User: The target is acylphosphatase: MFLPLLLFLLSVVMTQQTLTSVDFEVFGNVQGVCFRMYTEEEGRSLGLSGWVKNTRQGSVIGQVQGPADRVSEMKYWLEHVGSPSSRIDRAVFSNQKDISKLELHGFSTRY

The starting design is a 77-residue minibinder: SEREKVRKEILEEIVEATRFELQDIKEITELYKKKLENSSSPEERKKLIKKFRDIVRRLSRAFRKYMRELKEELAAQ

The two are predicted to dock like this:
């Protein structure tokens, strides 16, 4: 029975989790369609920290941080899914980097 | 003055945040009005109303949190 080894391997996987930070800007019909609320909900459901805000230019911007695979899922959502009434023309991701600790806590809608 | 400039910027943020909130509420209201018009069963309508209410509650919570932060910032000027 290899239960101690399994527990050790599980702990190693949990401690080797790569954290990623990425900034985003989403263009299209993305304001006035609850995009920020659905972004917050999706980020929280993926266990991500971050924030999301409308710009005066008509785009939606923000930042997400968390496990790299979850951030990748969030990038897919921001680029291809969005809120039910949104039309996403383009998503731009920038300043993507590995981080040793989360710099943001929780996920918030900003105005 | 600098204080007046900062205070004006905060007030403009309050107005703009309110505009964004009203746009979201209008959109979700129109979306769910159409869903209810196309609904064929009482059970579906009940689910739609519950989901609409939940969405409005979440929008309101986020907005009130932000407005509280702006009011505190304004009072500090």
């Amino acid at each position: 029975m290899f239960l101690p080894l399994l527990l050790f391997l599980l702990s190693v996987v949990m401690t080797q989790q790569t954290l990623t930070s990425v900034d985003f800007e989403v263009f299209g019909n993305v304001q006035g369609v609850c995009f920020r609320m659905y972004t917050e909900e999706e980020g929280r459901s993926l266990g991500l920290s971050g924030w999301v805000k409308n710009t005066r230019q008509g785009s939606v911007i923000g930042q997400v941080q968390g496990p790299a695979d979850r951030v990748s899922e969030m990038k897919y959502w921001l680029e291809h899914v969005g809120s039910p009434s949104s039309r996403i023309d383009r998503a731009v991701f920038s300043n993507q980097k590995d981080i040793s600790k989360l710099e943001l806590h929780g996920f918030s809608t900003r105005y | 003055s600098e204080r007046e400039k900062v205070r004006k910027e905060i007030l403009e943020e309050i107005v703009e945040a309110t505009r964004f909130e009203l746009q979201d509420i209008k959109e979700i209201t129109e979306l769910y009005k159409k869903k209810l018009e196309n609904s064929s069963s009482p059970e579906e309508r009940k689910k739609l109303i519950k989901k609409f209410r939940d969405i409005v509650r979440r929008l309101s919570r986020a907005f009130r949190k932000y407005m509280r932060e702006l009011k505190e910032e304004l009072a500090a000027q």

Where does it sit?

Expert: Binder helix 1 runs along the target's Gly32 to Cys34 loop and reaches Arg36, Asn54, Arg56 and Ser85. Helix 2 meets target Met37 and Glu41, and both helices touch target Tyr111. These structures are modeled, so every effect on binding is a prediction rather than a measurement.

User: For the first trial, is E13D worth synthesizing if I want tighter binding?

Expert: Likely yes: predicted binding improves, and this becomes the incumbent, the design the next swap builds on. Binder Glu13 has no stable partner, whereas the shorter Asp13 forms a salt bridge with target Arg56. That apparently outweighs losing binder Tyr66's hydrogen bond to the backbone of target Tyr111.

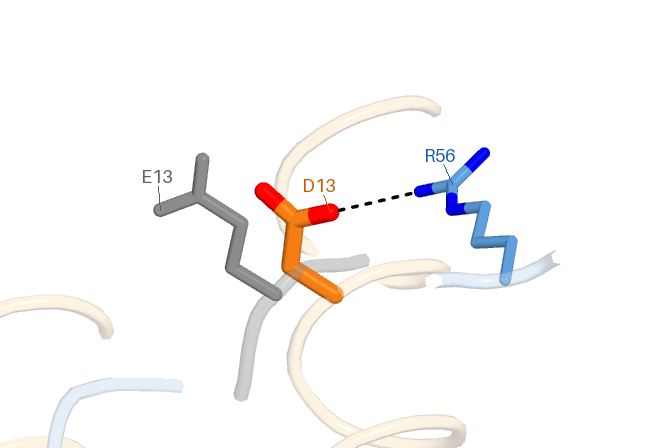
E13D is shown near target Arg56, with the old side chain gray, the new one orange and target residues blue. Here and below, any dashes link polar atoms that lie close in one sampled model; the text follows the consensus of the predictions, so the two can differ.

User: Following D13E+R68K, how does the binder compare with the incumbent?

Expert: It is predicted to bind far worse. Binder Glu13 only grazes target Arg56, and binder position 68 has no lasting target contact either way. The lost salt bridge is the likelier cause, though R68K may contribute.

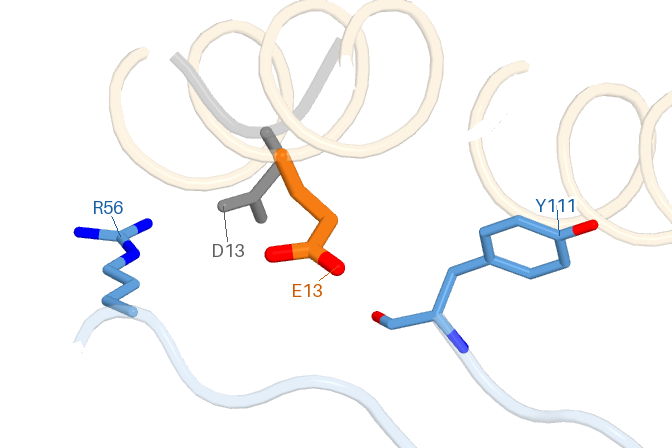
D13E is shown with target Arg56 and Tyr111.

User: Does it bind better with E16W+F63Y?

Expert: Yes, better in the model, and both swaps join the incumbent. Binder Trp16 gives up glutamate's salt bridge to target Arg56 but spreads its broad ring over Asn54, Thr55 and Arg56. Binder Tyr63 rests on target Tyr111 as phenylalanine does, while binder Phe20 shifts from target Asn54 to Gly32. Tryptophan's wider coverage plausibly helps, but the swaps are not separated.

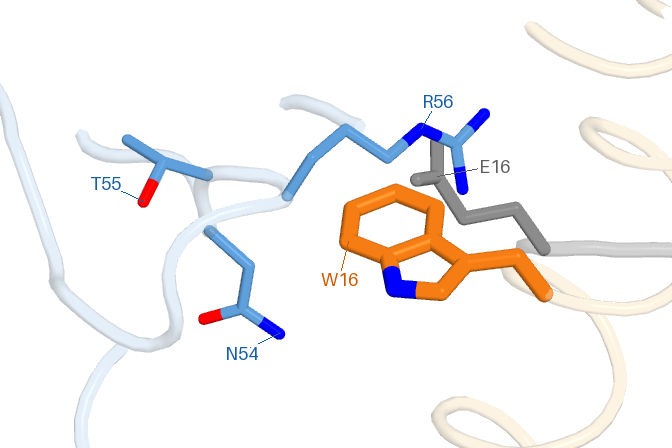
E16W is shown with target Asn54, Thr55 and Arg56.

User: Would you keep K51Q or drop it?

Expert: Drop it; predicted binding suffers. Binder Lys51 forms a salt bridge with target Glu41, which neutral glutamine cannot replace. Binder Glu21 also loses its hydrogen bond to target Tyr111, so the cost may extend beyond one charge pair.

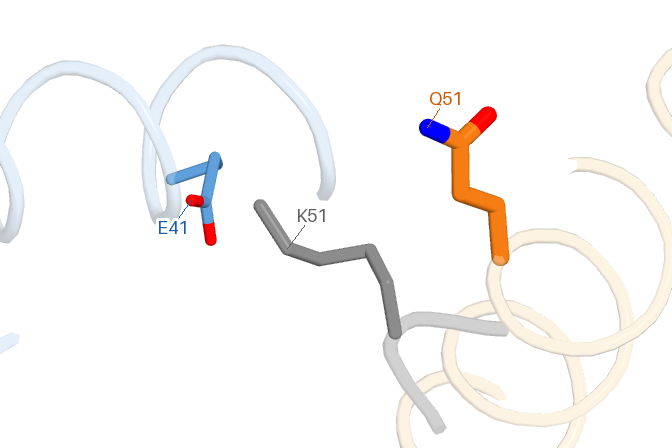
K51Q is shown with target Glu41.

User: Were the binder to carry F20Y, how would it fare?

Expert: It is predicted to be on par, so the incumbent keeps Phe20. Either ring lies against target Gln31 and Gly32, and the added hydroxyl finds no new partner.

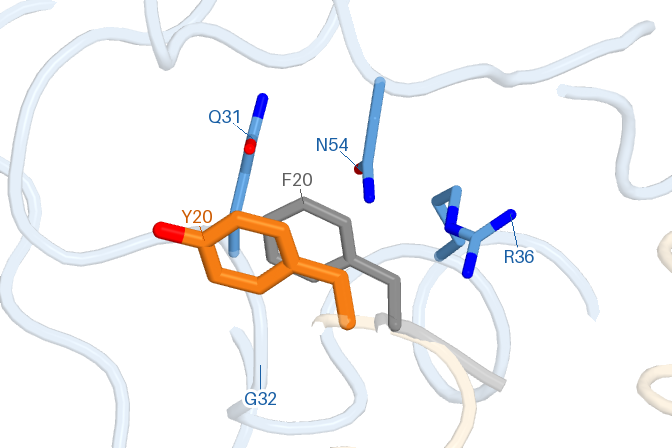
F20Y is shown with target Gln31, Gly32, Arg36 and Asn54.

User: Is A17L worth making for tighter binding?

Expert: No, it is expected to bind far worse. Binder Ala17 sits against target Tyr111, and with leucine the binder has no reliable placement. There may be room here for little more than a methyl group.

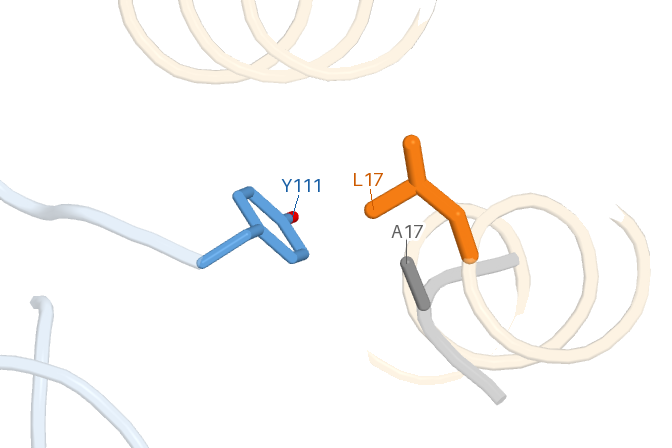
A17L is overlaid on the earlier design's pose, beside target Tyr111.

User: How does W16L+A62F compare with the incumbent?

Expert: Its predicted binding is far worse, and its position on the target is uncertain. Leucine offers less surface than binder Trp16 for covering target Asn54 to Arg56, while phenylalanine may crowd target Tyr111 where binder Ala62 fits. Either could be responsible.

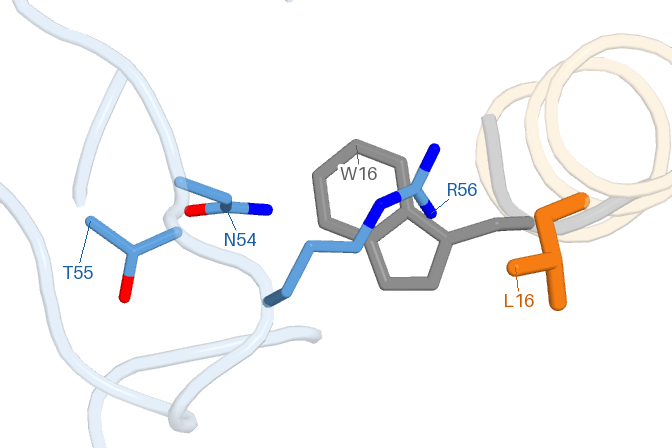
W16L is overlaid on the earlier pose, with target Asn54, Thr55 and Arg56.

User: Does W16E+Y66H improve binding?

Expert: No, modeled binding is worse. Binder Glu16 regains the salt bridge with target Arg56 but leaves Asn54 and Thr55, while binder His66, like tyrosine, touches target Tyr111. This suggests broad packing matters more than charge at position 16, though histidine may share the blame.

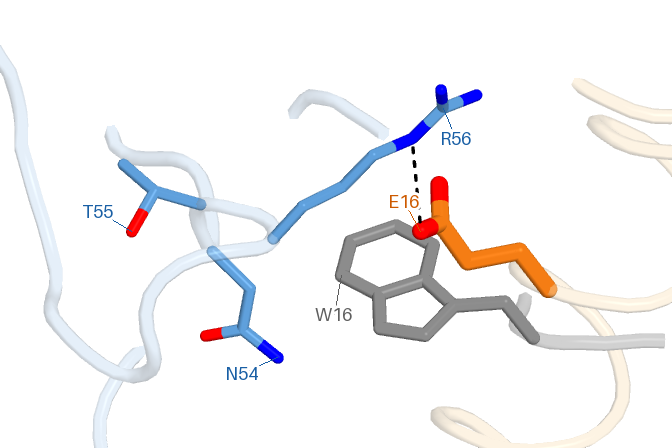
W16E is shown with target Asn54, Thr55 and Arg56.

User: Should I keep or drop D13Y?

Expert: Drop it; predicted binding falls sharply. Binder Tyr13 only brushes target Arg56, where Asp13 makes a salt bridge. Together with the glutamate results, this suggests that both negative charge and short reach matter.

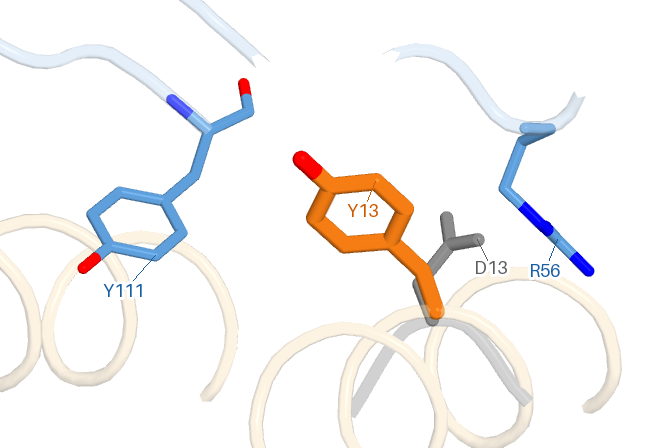
D13Y is shown with target Arg56 and Tyr111.

User: How would a binder carrying I28K+R58Q fare?

Expert: Far worse than the incumbent, by prediction, with no trustworthy bound arrangement. Binder Ile28 nestles against target Cys34 and Tyr38, a largely nonpolar patch where lysine's charge is probably unwelcome. Glutamine also cannot reproduce binder Arg58's salt bridges to target Glu40 and Glu41. The trial cannot separate these costs.

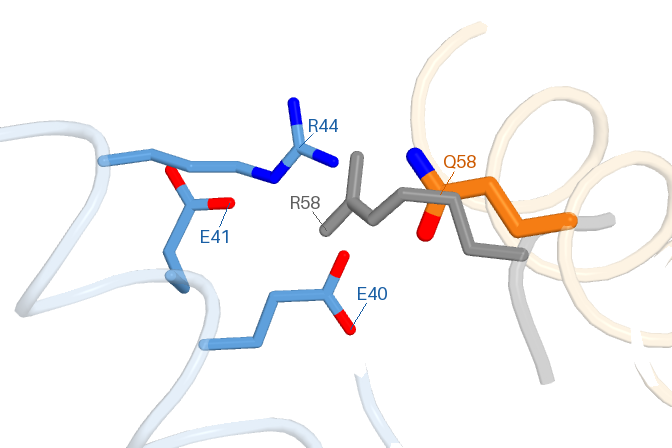
R58Q is overlaid on the earlier pose, with target Glu40, Glu41 and Arg44.

User: Would D24A+E27P be worth synthesizing?

Expert: No, computed binding is far worse, and no dependable pose emerges. Binder Asp24 hydrogen-bonds to the backbone of target Val33 and Cys34 and pairs with Arg36; alanine's side chain can do neither. Binder Glu27 lies against the same loop and hydrogen-bonds to target Ser85. Proline would remove that bond and may also distort the helix.

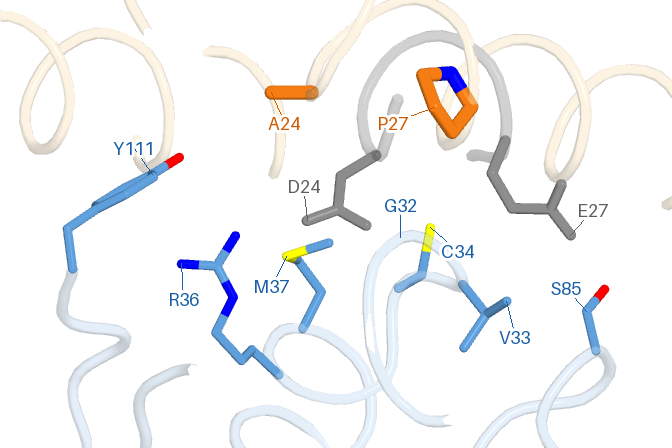
D24A+E27P is overlaid on the earlier pose, with target residues including Val33, Cys34, Arg36 and Ser85.

User: After I28V+K51E, how does binding compare?

Expert: It is modeled as worse than the incumbent's. The smaller binder Val28 loses target Tyr38 and scarcely reaches Cys34. Binder Glu51 loses lysine's salt bridge to target Glu41. Thinner packing and the reversed charge may both count.

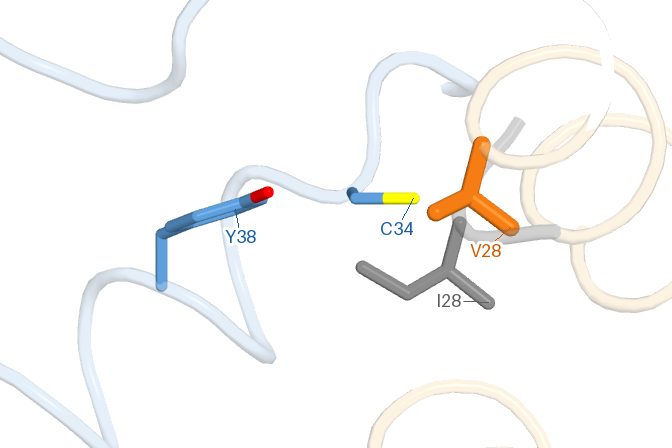
I28V is shown with target Cys34 and Tyr38.

User: Is binding any better with D24Y?

Expert: No, it is predicted to be far worse, and the binder cannot be placed with confidence. Binder Asp24 fits a small carboxylate between the target's loop backbone and Arg36. A bulky, neutral ring probably matches neither the space nor the charge.

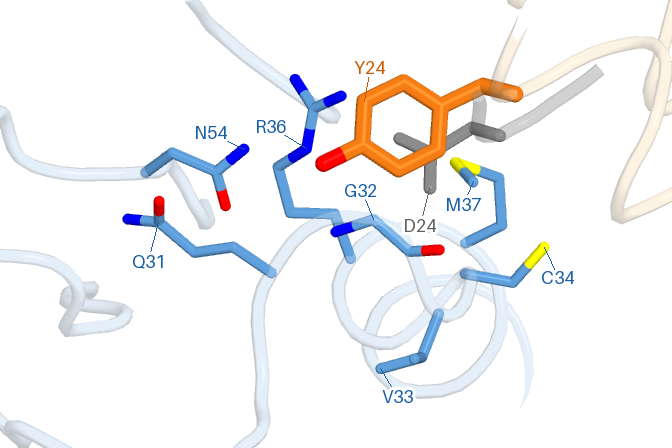
D24Y is overlaid on the earlier pose, with target residues including Gly32, Val33, Cys34 and Arg36.

User: Would you keep F20D+I28V?

Expert: Drop it; modeled binding suffers badly. Binder Asp20 gains a salt bridge to target Arg36 and a hydrogen bond to Asn54, but gives up the ring's contact with Gln31 and Gly32. Binder Val28 again falls short of target Tyr38. The new polar bonds apparently cannot repay the lost packing.

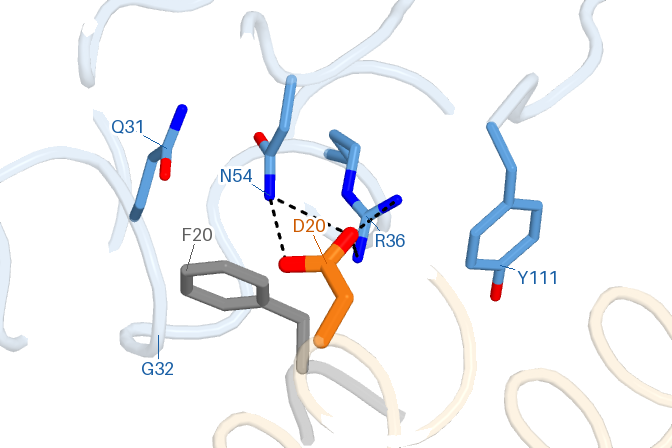
F20D is shown with target Gln31, Gly32, Arg36, Asn54 and Tyr111.

User: If the binder carried D13V+D24Q, how would it do?

Expert: The prediction is far worse than the incumbent, with an unresolved pose. The swaps remove the binder's charges that pair with target Arg56 and Arg36. Glutamine can still hydrogen-bond, but may be too long to meet the target loop as aspartate does.

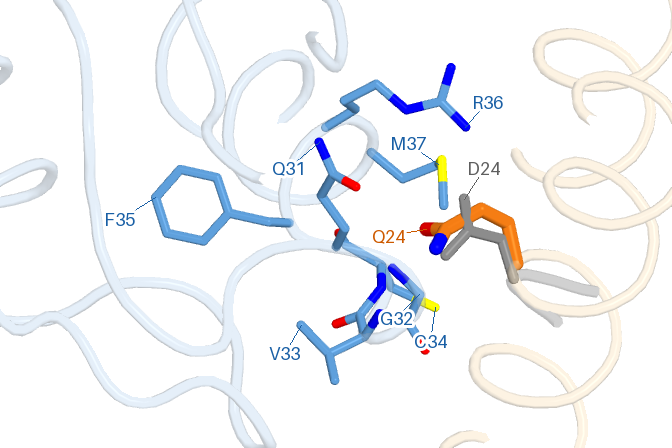
D24Q is overlaid on the earlier pose, with target Gln31 through Met37.

User: Is A17L+R58E worth synthesizing for a tighter binder?

Expert: No, expect far worse binding, with no reliable placement. Replacing binder Arg58 with glutamate would set an acid beside target Glu40 and Glu41. However, A17L, next to target Tyr111, is very damaging alone, so the cost of the charge reversal is unknown.

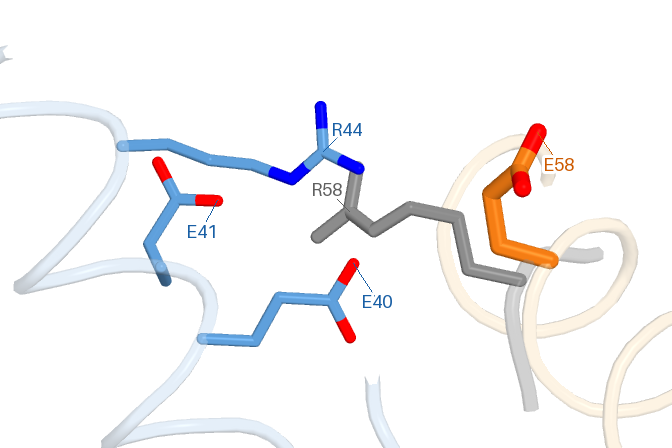
R58E is overlaid on the earlier pose, with target Glu40, Glu41 and Arg44.

User: Where does F20S+I55V stand against the incumbent?

Expert: It binds far worse in the model. Binder Ser20 trades packing against target Gln31 and Gly32 for a hydrogen bond to Asn54, while binder Val55 keeps isoleucine's contact with target Met37. Losing the ring seems the larger cost, though it is not isolated.

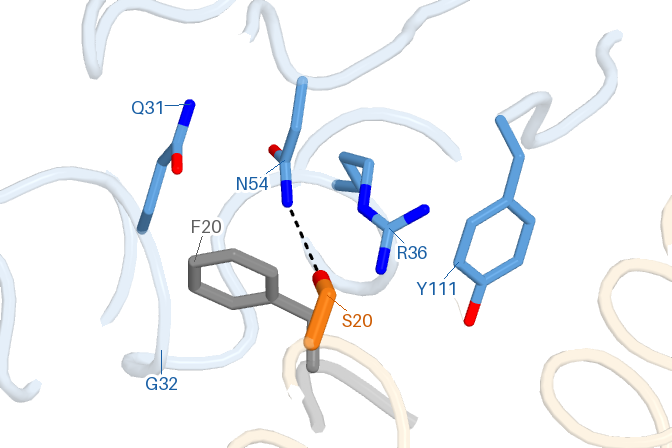
F20S is shown with target Gln31, Gly32, Arg36, Asn54 and Tyr111.

User: Does the binder do better with I28F+Y66K?

Expert: Yes, predicted binding is better, and this becomes the incumbent. Binder Phe28 retains target Cys34 and Tyr38 and adds Met37, while binder Lys66 stays against target Tyr111. Binder Leu59 gains contact with target Thr109, and binder Asp24 loses some packing but keeps its polar bonds. Fuller coverage of the nonpolar patch is a plausible reason, although neither swap is tested alone.

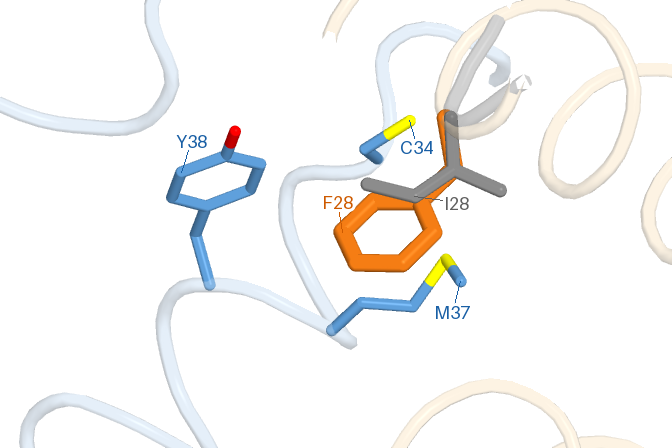
I28F is shown with target Cys34, Met37 and Tyr38.

User: Which design is best overall?

Expert: The one carrying E13D+E16W+I28F+F63Y+Y66K, which is predicted to bind far better than the start and has a confidently modeled interface.

Its sequence is: SEREKVRKEILEDIVWATRFELQDIKEFTELYKKKLENSSSPEERKKLIKKFRDIVRRLSRAYRKKMRELKEELAAQ

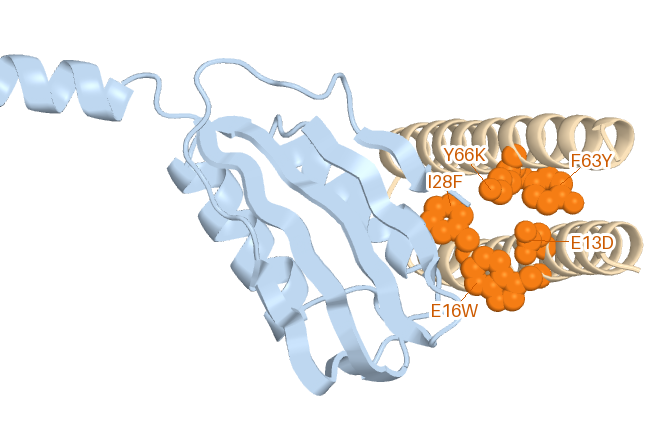
The final complex is shown with the target pale blue, the binder pale orange and side chains that differ from the start as orange spheres.

User: What does this target want from a binder?

Expert: The predictions favor short acids facing its arginines: binder Asp13 at target Arg56, and binder Asp24 at target Arg36 and the Val33 and Cys34 backbone. On helix 2 they favor positive charge toward target Glu40 and Glu41. Binder Lys51 has support from a single swap, although its bridge is not evident in the final model; the case for binder Arg58 rests on contacts and paired swaps.

They also favor aromatic rings at binder position 16 over target Asn54 to Arg56, at 20 over Gln31 and Gly32, and at 28 over Cys34, Met37 and Tyr38, mostly on evidence from paired swaps. Target Tyr111 is surrounded by binder Ala17, Glu21, Leu59, Ala62, Tyr63 and Lys66, with a small side chain preferred at 17 and possibly 62.

In the binder, the predictions argue against enlarging those alanines, replacing either aspartate, removing the positive charges at 51 and 58, or trading broad packing for small or polar side chains, even when these make new hydrogen bonds.